Scientist: The target is an immunity 53 family protein from Streptomyces: MISNLKVLQQWYTAACDGDWEHSYGIRIETTDNPGWILSVDLARTTLCGRTCETEDQSADGSWISVKSDGIEFVAACDAGSLDRAIGCFNEFAASEPE

The starting binder is a nanobody, numbered sequentially: EVQLVESGGGLVQPGGSLRLSCAASGFNFSNFSMSWVRQAPGKGLEWVADISPDGGYIYYVDSVKGRFTISRDNAKKSLYLQMNSLRAEDTAVYYCARTFKTRRRRIVSDHRGQGTLVTVSS

The two are predicted to dock like this:
Amino acid sequence: MISNLKVLQQWYTAACDGDWEHSYGIRIETTDNPGWILSVDLARTTLCGRTCETEDQSADGSWISVKSDGIEFVAACDAGSLDRAIGCFNEFAASEPE
Amino acid sequence: EVQLVESGGGLVQPGGSLRLSCAASGFNFSNFSMSWVRQAPGKGLEWVADISPDGGYIYYVDSVKGRFTISRDNAKKSLYLQMNSLRAEDTAVYYCARTFKTRRRRIVSDHRGQGTLVTVSS
Repeated sequence: MISNLKVLQQWYTAACDGDWEHSYGIRIETTDNPGWILSVDLARTTLCGRTCETEDQSADGSWISVKSDGIEFVAACDAGSLDRAIGCFNEFAASEPE
Repeated sequence: EVQLVESGGGLVQPGGSLRLSCAASGFNFSNFSMSWVRQAPGKGLEWVADISPDGGYIYYVDSVKGRFTISRDNAKKSLYLQMNSLRAEDTAVYYCARTFKTRRRRIVSDHRGQGTLVTVSS
């Protein structure tokens, strides 16, 4: 079973074409919720224009919020859910366009 | 479904006051930072004010400091902007936005309402 981090790294490697990585990329940052935010630039990638929106709030207090406007993918989550946020991007990137 | 609905905009004379409200639904409001963002005619978006989830940390753009007050009521899932001493340059569509503040004062928004128009003119 391949980890979410390894799948993210594979996607990033494929997005790098000698040009894209000079202006665009991936950010993982802490937030003041507290929590994490994963941001991925979609411009000039195969994911450009692909949208999504998901909200999840669990009874144990964990939460994740995912949205793509077609130019940027953003997943925000509680402090314990970073791996899950990376997984959400991996699923988003792997889905078929409609 | 995340929804943010702004209200309270209108026509006001320079020096006047308005209070904007934003009703939030579809998410746990108390977990998120919230912002007011405005767009003047023919211009880009400008971040006006931001307030942390518990209300303990507040940011204002320099042009509104001392005139505008952002506040929130987590029990009512509502965000407010009290705008005093209004000027013509405050004319804009004002949007309520759900935001995340990172360590370097970067503000990232994933949802924004439809906006409420504020016109300041004699």

Colleague: All structures and outcomes here are computed predictions, not measurements.

Scientist: The first candidate changes binder asparagine 28 to phenylalanine, lysine 101 to arginine and arginine 106 to aspartate. Asn28 grazes target Gln57, Lys101 pairs backbones with target Asp32, and Arg106 salt-bridges target Glu29 beside Arg27. Does this favour binding or disfavour it?

Colleague: Neither, the predictions suggest, so the start remains the incumbent. Phe28 rests against target Gln57 and Arg101 keeps the backbone bond, but Asp106 faces like-charged Glu29. Gains and losses may cancel.

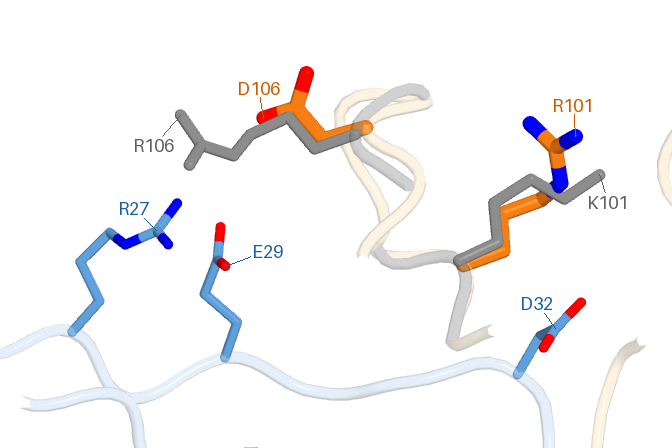
Lysine 101 to arginine and arginine 106 to aspartate (old gray, new orange), with target Arg27, Glu29 and Asp32 (blue). These views use one predicted model apiece and draw its polar contacts as dashes; only those that persist from model to model count as bonds in the text.

Scientist: Characterise the effect of asparagine 31 to leucine, lysine 101 to arginine and valine 108 to tyrosine. The first two bond through their backbones to target Asn33 and Asp32; Val108 touches target Ile37.

Colleague: Favourable: predicted binding improves, making this the incumbent. Both backbone bonds persist, Arg101 adds a salt bridge to target Asp32, and Tyr108 spans target Ile37 and Val74. Charge pairing and broader hydrophobic coverage could both contribute.

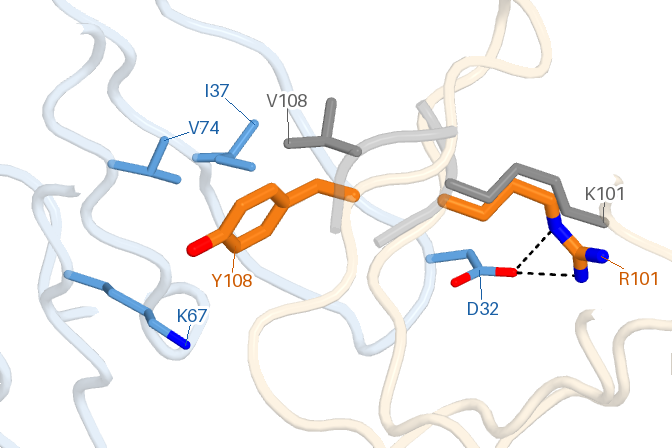
Lysine 101 to arginine and valine 108 to tyrosine, with target Asp32, Ile37 and Val74.

Scientist: Tell me whether arginine 106 to lysine and tyrosine 108 to leucine affect binding. Arg106 now pairs with target Glu29 and Glu72; Tyr108 covers Ile37 and Val74.

Colleague: They seem to: modelled binding weakens. Lys106 has no lasting partner, and Leu108 reaches only target Ile37. Shorter reach may explain both losses.

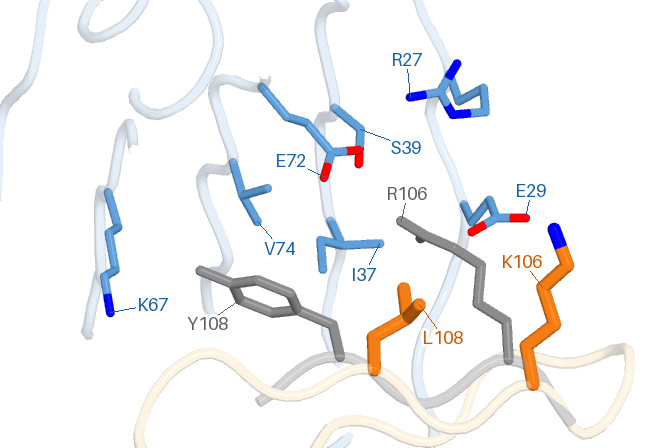
Arginine 106 to lysine and tyrosine 108 to leucine, with target Glu29, Ile37 and Val74.

Scientist: Binder Ser33 hydrogen-bonds to target Asp32, and Arg98 salt-bridges target Glu55. Do serine 33 to leucine and arginine 98 to phenylalanine favour binding?

Colleague: They are predicted to disfavour it. Both new residues merely brush the target, and contacts rearrange elsewhere. Hydrophobic groups probably suit these acidic partners poorly.

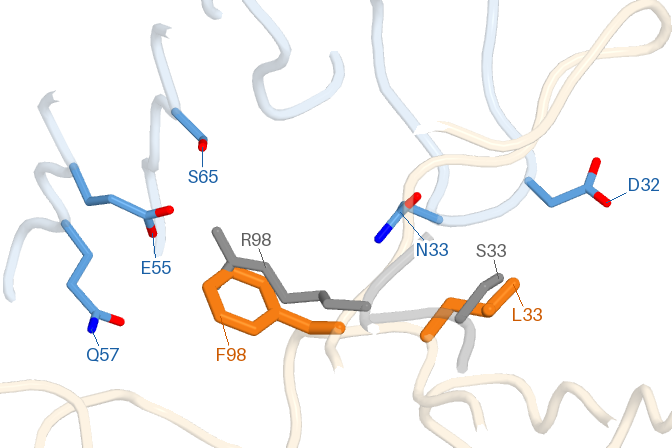
Serine 33 to leucine and arginine 98 to phenylalanine, with target Asp32 and Glu55.

Scientist: Characterise serine 33 to histidine, arginine 98 to asparagine and tyrosine 108 to methionine. The originals meet those same acids and the target's Ile37–Val74 patch.

Colleague: Unfavourable: computed binding suffers, and the binder shifts position. His33 still bonds to target Asp32, but Asn98 and Met108 lack stable contacts, which may account for the decline.

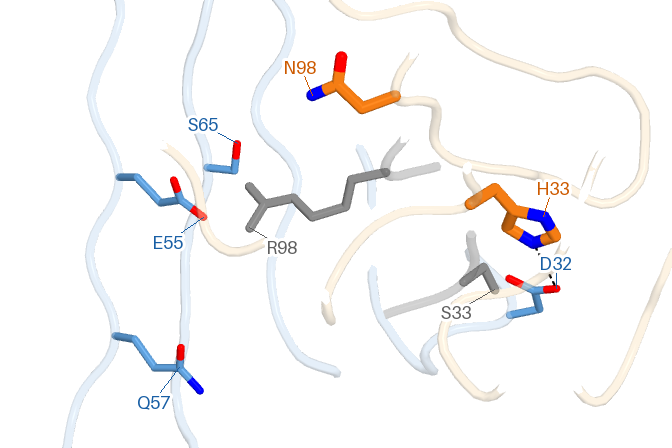
Serine 33 to histidine and arginine 98 to asparagine, with target Asp32 and Glu55.

Scientist: Do phenylalanine 100 to asparagine, arginine 101 to lysine and tyrosine 108 to leucine affect binding? In CDR3, Phe100 nestles among target Thr31, Asn33, Trp63 and Ala76; the others hold target Asp32 and the Ile37 patch.

Colleague: Predicted binding weakens greatly. No reliable placement emerges, so contacts cannot explain it, though losing two aromatic rings is a plausible cause.

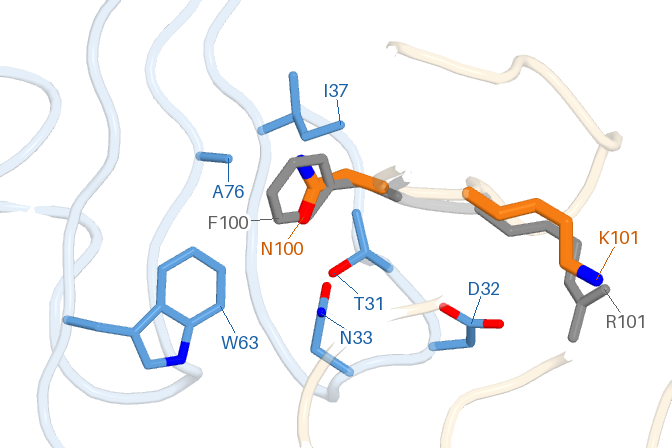
Phenylalanine 100 to asparagine and arginine 101 to lysine, with target Asp32 and Trp63.

Scientist: Do asparagine 28 to leucine, proline 53 to leucine and phenylalanine 100 to methionine help or hurt? The originals respectively skim target Gln57, touch Asn33 and sit against Trp63.

Colleague: They hurt predicted binding. Leu28's backbone bonds to target Gln57 and Leu53 retains Asn33, but Met100 misses Trp63 and Asn33, and binder Arg101 loses its salt bridge. A flexible chain may substitute poorly for the ring.

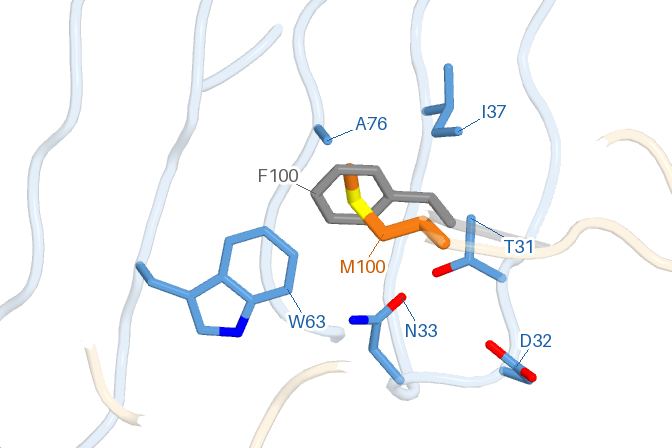
Phenylalanine 100 to methionine, with target Thr31, Trp63 and Ala76.

Scientist: Characterise threonine 102 to arginine, arginine 106 to tyrosine and tyrosine 108 to phenylalanine. The first two contact target Glu29, the third the Ile37 patch.

Colleague: Very unfavourable: expected binding drops sharply. Without a trustworthy arrangement of the complex, the cause stays unclear.

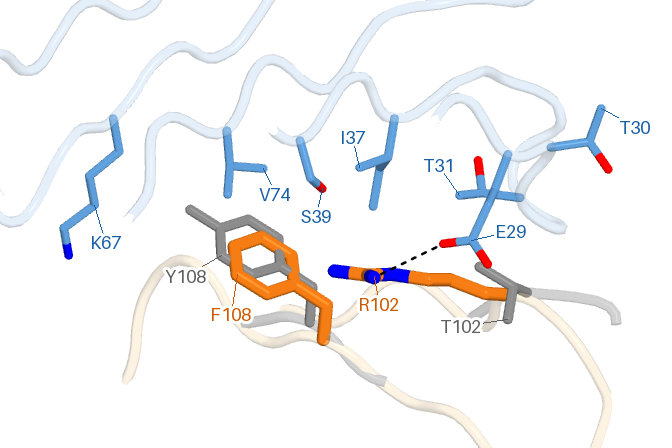
Threonine 102 to arginine and tyrosine 108 to phenylalanine, with target Glu29 and Ile37.

Scientist: Tell me whether phenylalanine 32 to asparagine, arginine 106 to glutamate and tyrosine 108 to tryptophan matter. Phe32, in CDR1, lies against target Gln57 and Trp63; the others meet target Glu29, Glu72 and the Ile37 patch.

Colleague: They seem to: modelled binding is far weaker, with no dependable placement. Lost aromatic packing or tryptophan's bulk might contribute.

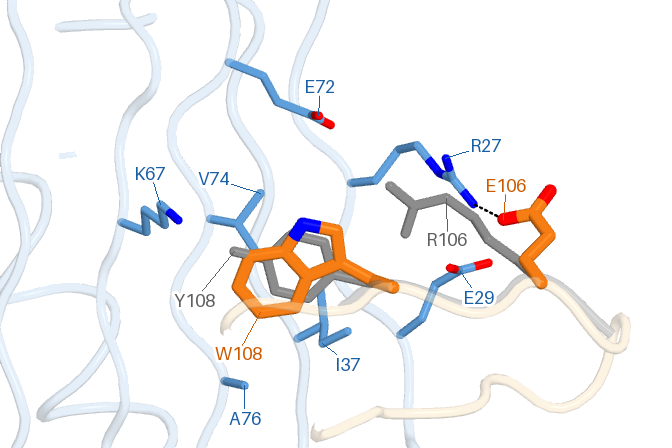
Arginine 106 to glutamate and tyrosine 108 to tryptophan, with target Glu29, Ile37 and Glu72.

Scientist: Do phenylalanine 32 to isoleucine and phenylalanine 100 to glycine favour binding or disfavour it? Both rings touch target Trp63.

Colleague: They strongly disfavour it in the predictions, leaving the binder's position uncertain. I infer that packing around Trp63 anchors the interface, though neither ring is tested alone.

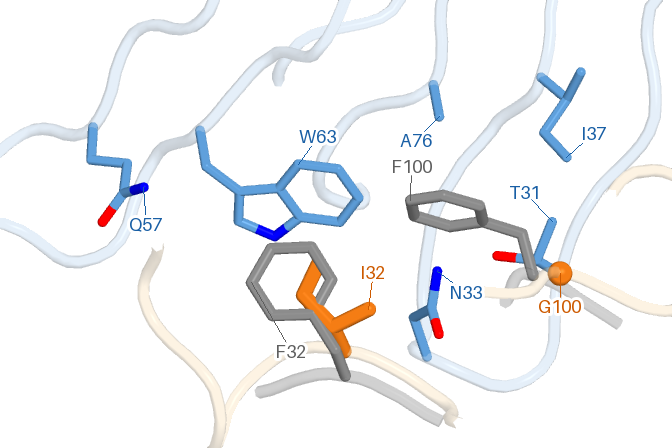
Phenylalanine 32 to isoleucine and phenylalanine 100 to glycine, with target Trp63 and Ala76.

Scientist: Characterise phenylalanine 100 to tyrosine, arginine 106 to lysine and aspartate 110 to serine. Phe100 adjoins target Trp63, Arg106 pairs with two glutamates, and Asp110 bonds to target Ser65 and Lys67 near Glu55.

Colleague: Unfavourable: computed binding suffers. Tyr100 bonds to target Ser65 but leaves Thr31 and Asn33, Lys106 forms neither salt bridge, and Ser110 retains only Lys67. The losses probably outweigh the gain.

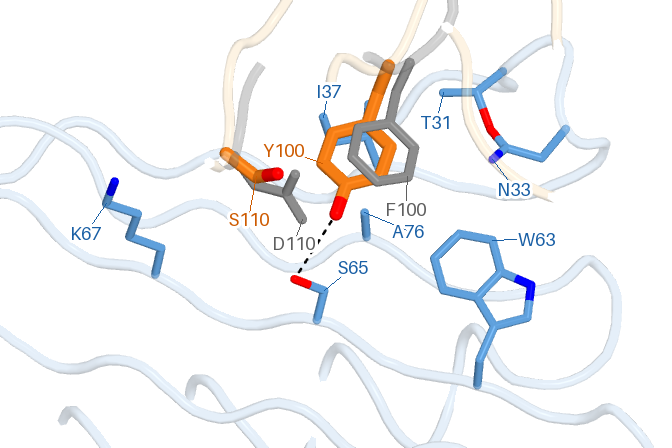
Phenylalanine 100 to tyrosine and aspartate 110 to serine, with target Trp63, Ser65 and Lys67.

Scientist: Do leucine 31 to isoleucine, threonine 102 to histidine and tyrosine 108 to leucine affect binding? Their present target partners are Asn33, Glu29 and the Ile37 patch.

Colleague: Predicted binding falls steeply, leaving no credible contacts to interpret. Every candidate so far with Leu108 fares worse, but always alongside other replacements.

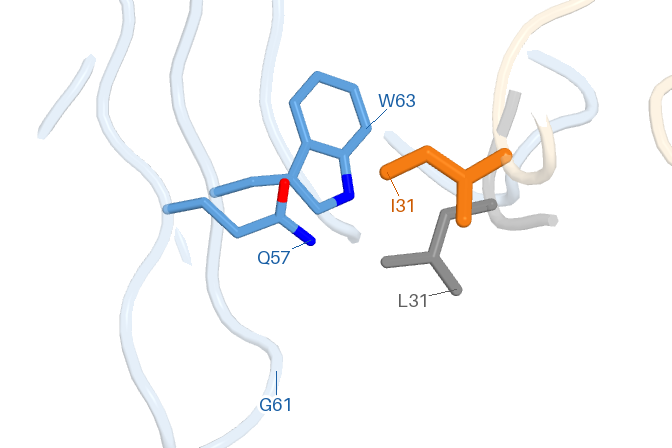
Leucine 31 to isoleucine, with target Gln57, Gly61 and Trp63.

Scientist: Do glycine 56 to lysine, arginine 105 to glycine and arginine 106 to glutamate favour binding? The first two lack steady partners; Arg106 pairs with the target's glutamates but sits near positive Arg27.

Colleague: They are predicted to, and this becomes the incumbent. Glu106 salt-bridges target Arg27, though close to Glu29; Lys56 and Gly105 remain unengaged, and binder Arg101 loses its bridge. Less positive charge near Arg27 may help, but Glu106 also appears in a much poorer candidate, so context matters.

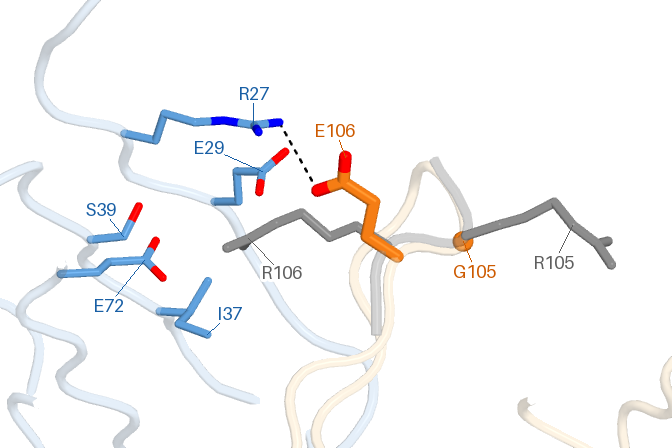
Arginine 105 to glycine and arginine 106 to glutamate, with target Arg27 and Glu29.

Scientist: Characterise proline 53 to arginine and serine 109 to isoleucine. Pro53, in CDR2, touches target Asn33; Ser109 has no regular partner.

Colleague: Neutral: predicted binding is essentially unaltered, and the incumbent stays. Arg53 skims target Asn33 and Pro34, while Ile109 remains free. New bonds from binder Ser33 to target Asn33 may offset the looser packing.

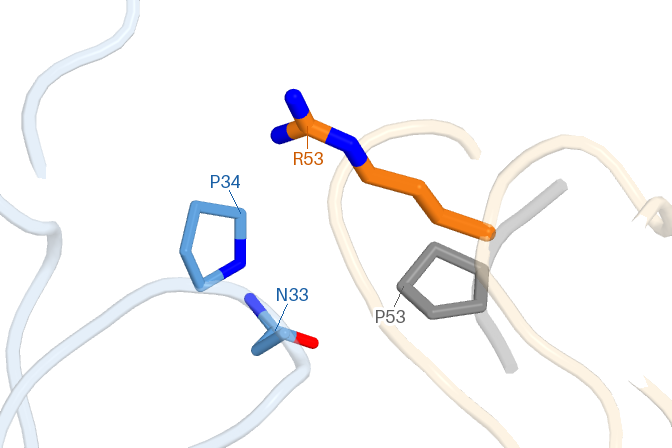
Proline 53 to arginine, with target Asn33 and Pro34.

Scientist: Tell me whether leucine 31 to asparagine, proline 53 to tyrosine and aspartate 110 to asparagine affect binding. On the target, Leu31 now touches Trp63, Pro53 meets Asn33, and Asp110 holds Ser65 and Lys67.

Colleague: They seem to: modelled binding weakens. Asn31 bonds to target Asn33, Tyr53 contacts Asp32 and Asn33, and Asn110 keeps Ser65. Losing the backbone bond to target Lys67, and binder Phe32's contact with Gln57, may be responsible.

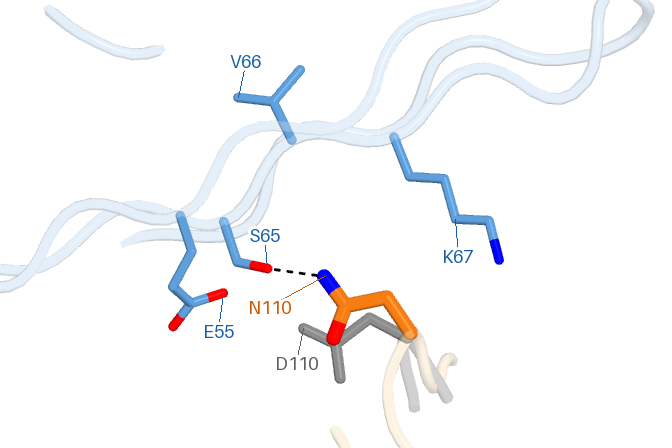
Aspartate 110 to asparagine, with target Glu55, Ser65 and Lys67.

Scientist: Does serine 109 to isoleucine with aspartate 110 to asparagine help or hurt? Ser109 is unengaged, and Asp110 makes its two bonds beside target Glu55.

Colleague: It helps predicted binding, giving a new incumbent. Asn110 keeps both bonds, binder His111 gains contacts with target Lys67, and Ile109 finds no steady partner. Relieving repulsion from Glu55 is a likely reason, although that evidently cannot rescue the previous candidate.

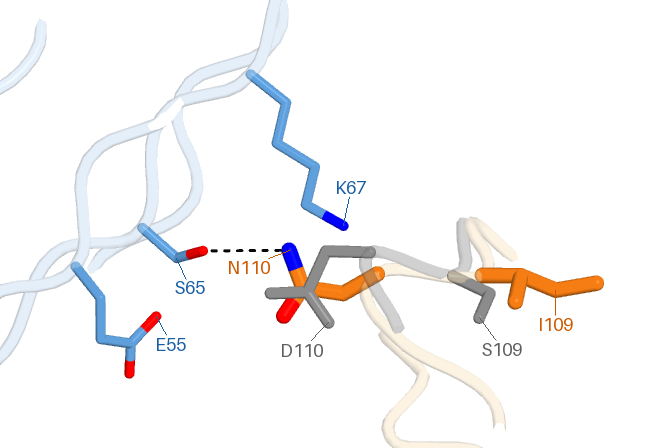
Serine 109 to isoleucine and aspartate 110 to asparagine, with target Glu55, Ser65 and Lys67.

Scientist: Characterise arginine 103 to leucine and histidine 111 to threonine. Arg103 grazes target Thr30; His111 bonds to and leans on target Lys67.

Colleague: Neutral: computed binding is about the same, so the incumbent stands. Leu103 remains peripheral, and Thr111 preserves the hydrogen bond, which may suffice.

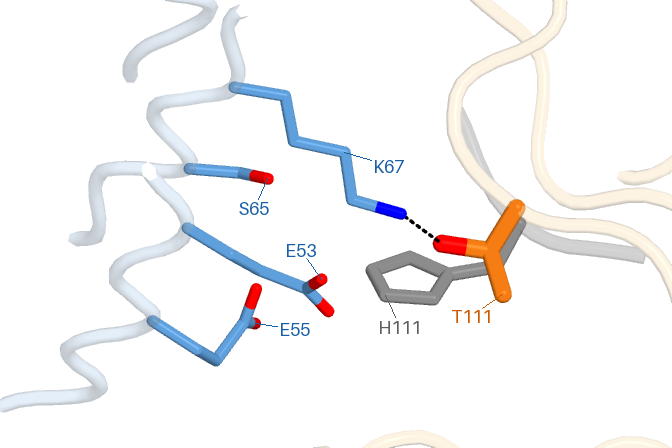
Histidine 111 to threonine, with target Glu53 and Lys67.

Scientist: Do phenylalanine 32 to valine and tyrosine 108 to phenylalanine affect binding? Phe32 contacts target Gln57 and Trp63; Tyr108 now contacts only Ile37.

Colleague: Expected binding weakens greatly. Phe108 retains target Ile37, whereas Val32 just brushes target Asn33. That suggests the missing ring matters, without excluding a role for tyrosine's hydroxyl.

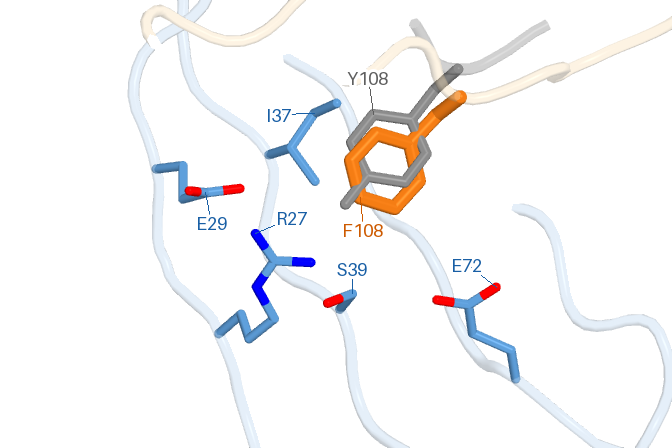
Tyrosine 108 to phenylalanine, with target Glu29 and Ile37.

Scientist: Do asparagine 28 to isoleucine, leucine 31 to asparagine and phenylalanine 100 to valine favour binding? On the target, Asn28 skims Gln57, Leu31 meets Asn33 and Gly61, and Phe100 occupies the Trp63 site.

Colleague: They strongly disfavour it in the predictions. Ile28's backbone bonds to target Gln57 and Asn31 touches Trp63, but Val100 keeps only Thr31 and Ala76. Valine is probably too small for this site.

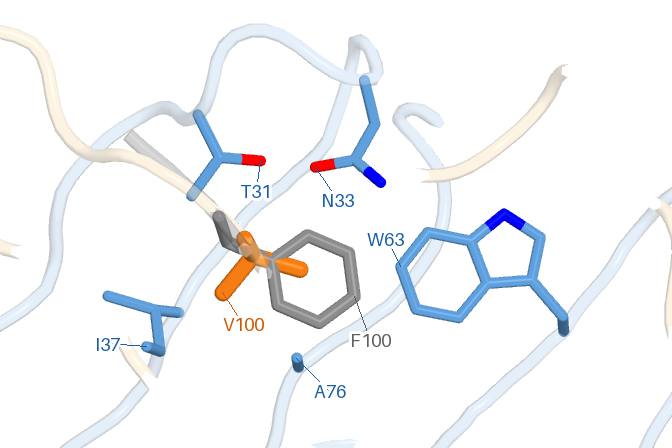
Phenylalanine 100 to valine, with target Thr31, Trp63 and Ala76.

Scientist: Which design is best overall?

Colleague: The incumbent carrying Leu31, Lys56, Arg101, Gly105, Glu106, Tyr108, Ile109 and Asn110. It is predicted to bind far better than the start, with moderate confidence in its interface: EVQLVESGGGLVQPGGSLRLSCAASGFNFSLFSMSWVRQAPGKGLEWVADISPDGKYIYYVDSVKGRFTISRDNAKKSLYLQMNSLRAEDTAVYYCARTFRTRRGEIYINHRGQGTLVTVSS

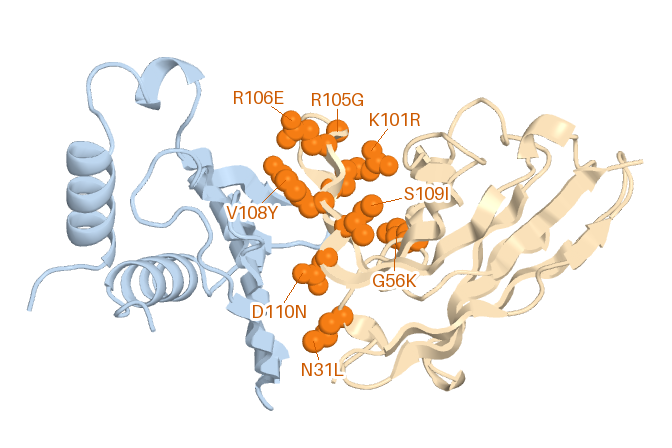
The final complex, target pale blue and binder pale orange, with changed side chains as orange spheres.

Scientist: What does this target want from a binder?

Colleague: The predictions favour phenylalanines at binder positions 32 and 100 around target Trp63, and tyrosine at 108 over Ile37. Around that core, they favour a small hydrogen-bonding Ser33, Arg98 paired with target Glu55, and a backbone bond from position 101 to target Asp32. In the right combinations, Glu106 suits target Arg27, and neutral Asn110 holds target Ser65 and Lys67 without repelling Glu55.

They argue against shrinking the aromatic residues or removing Arg98's charge. Since every candidate combines replacements, each single-position preference remains an inference.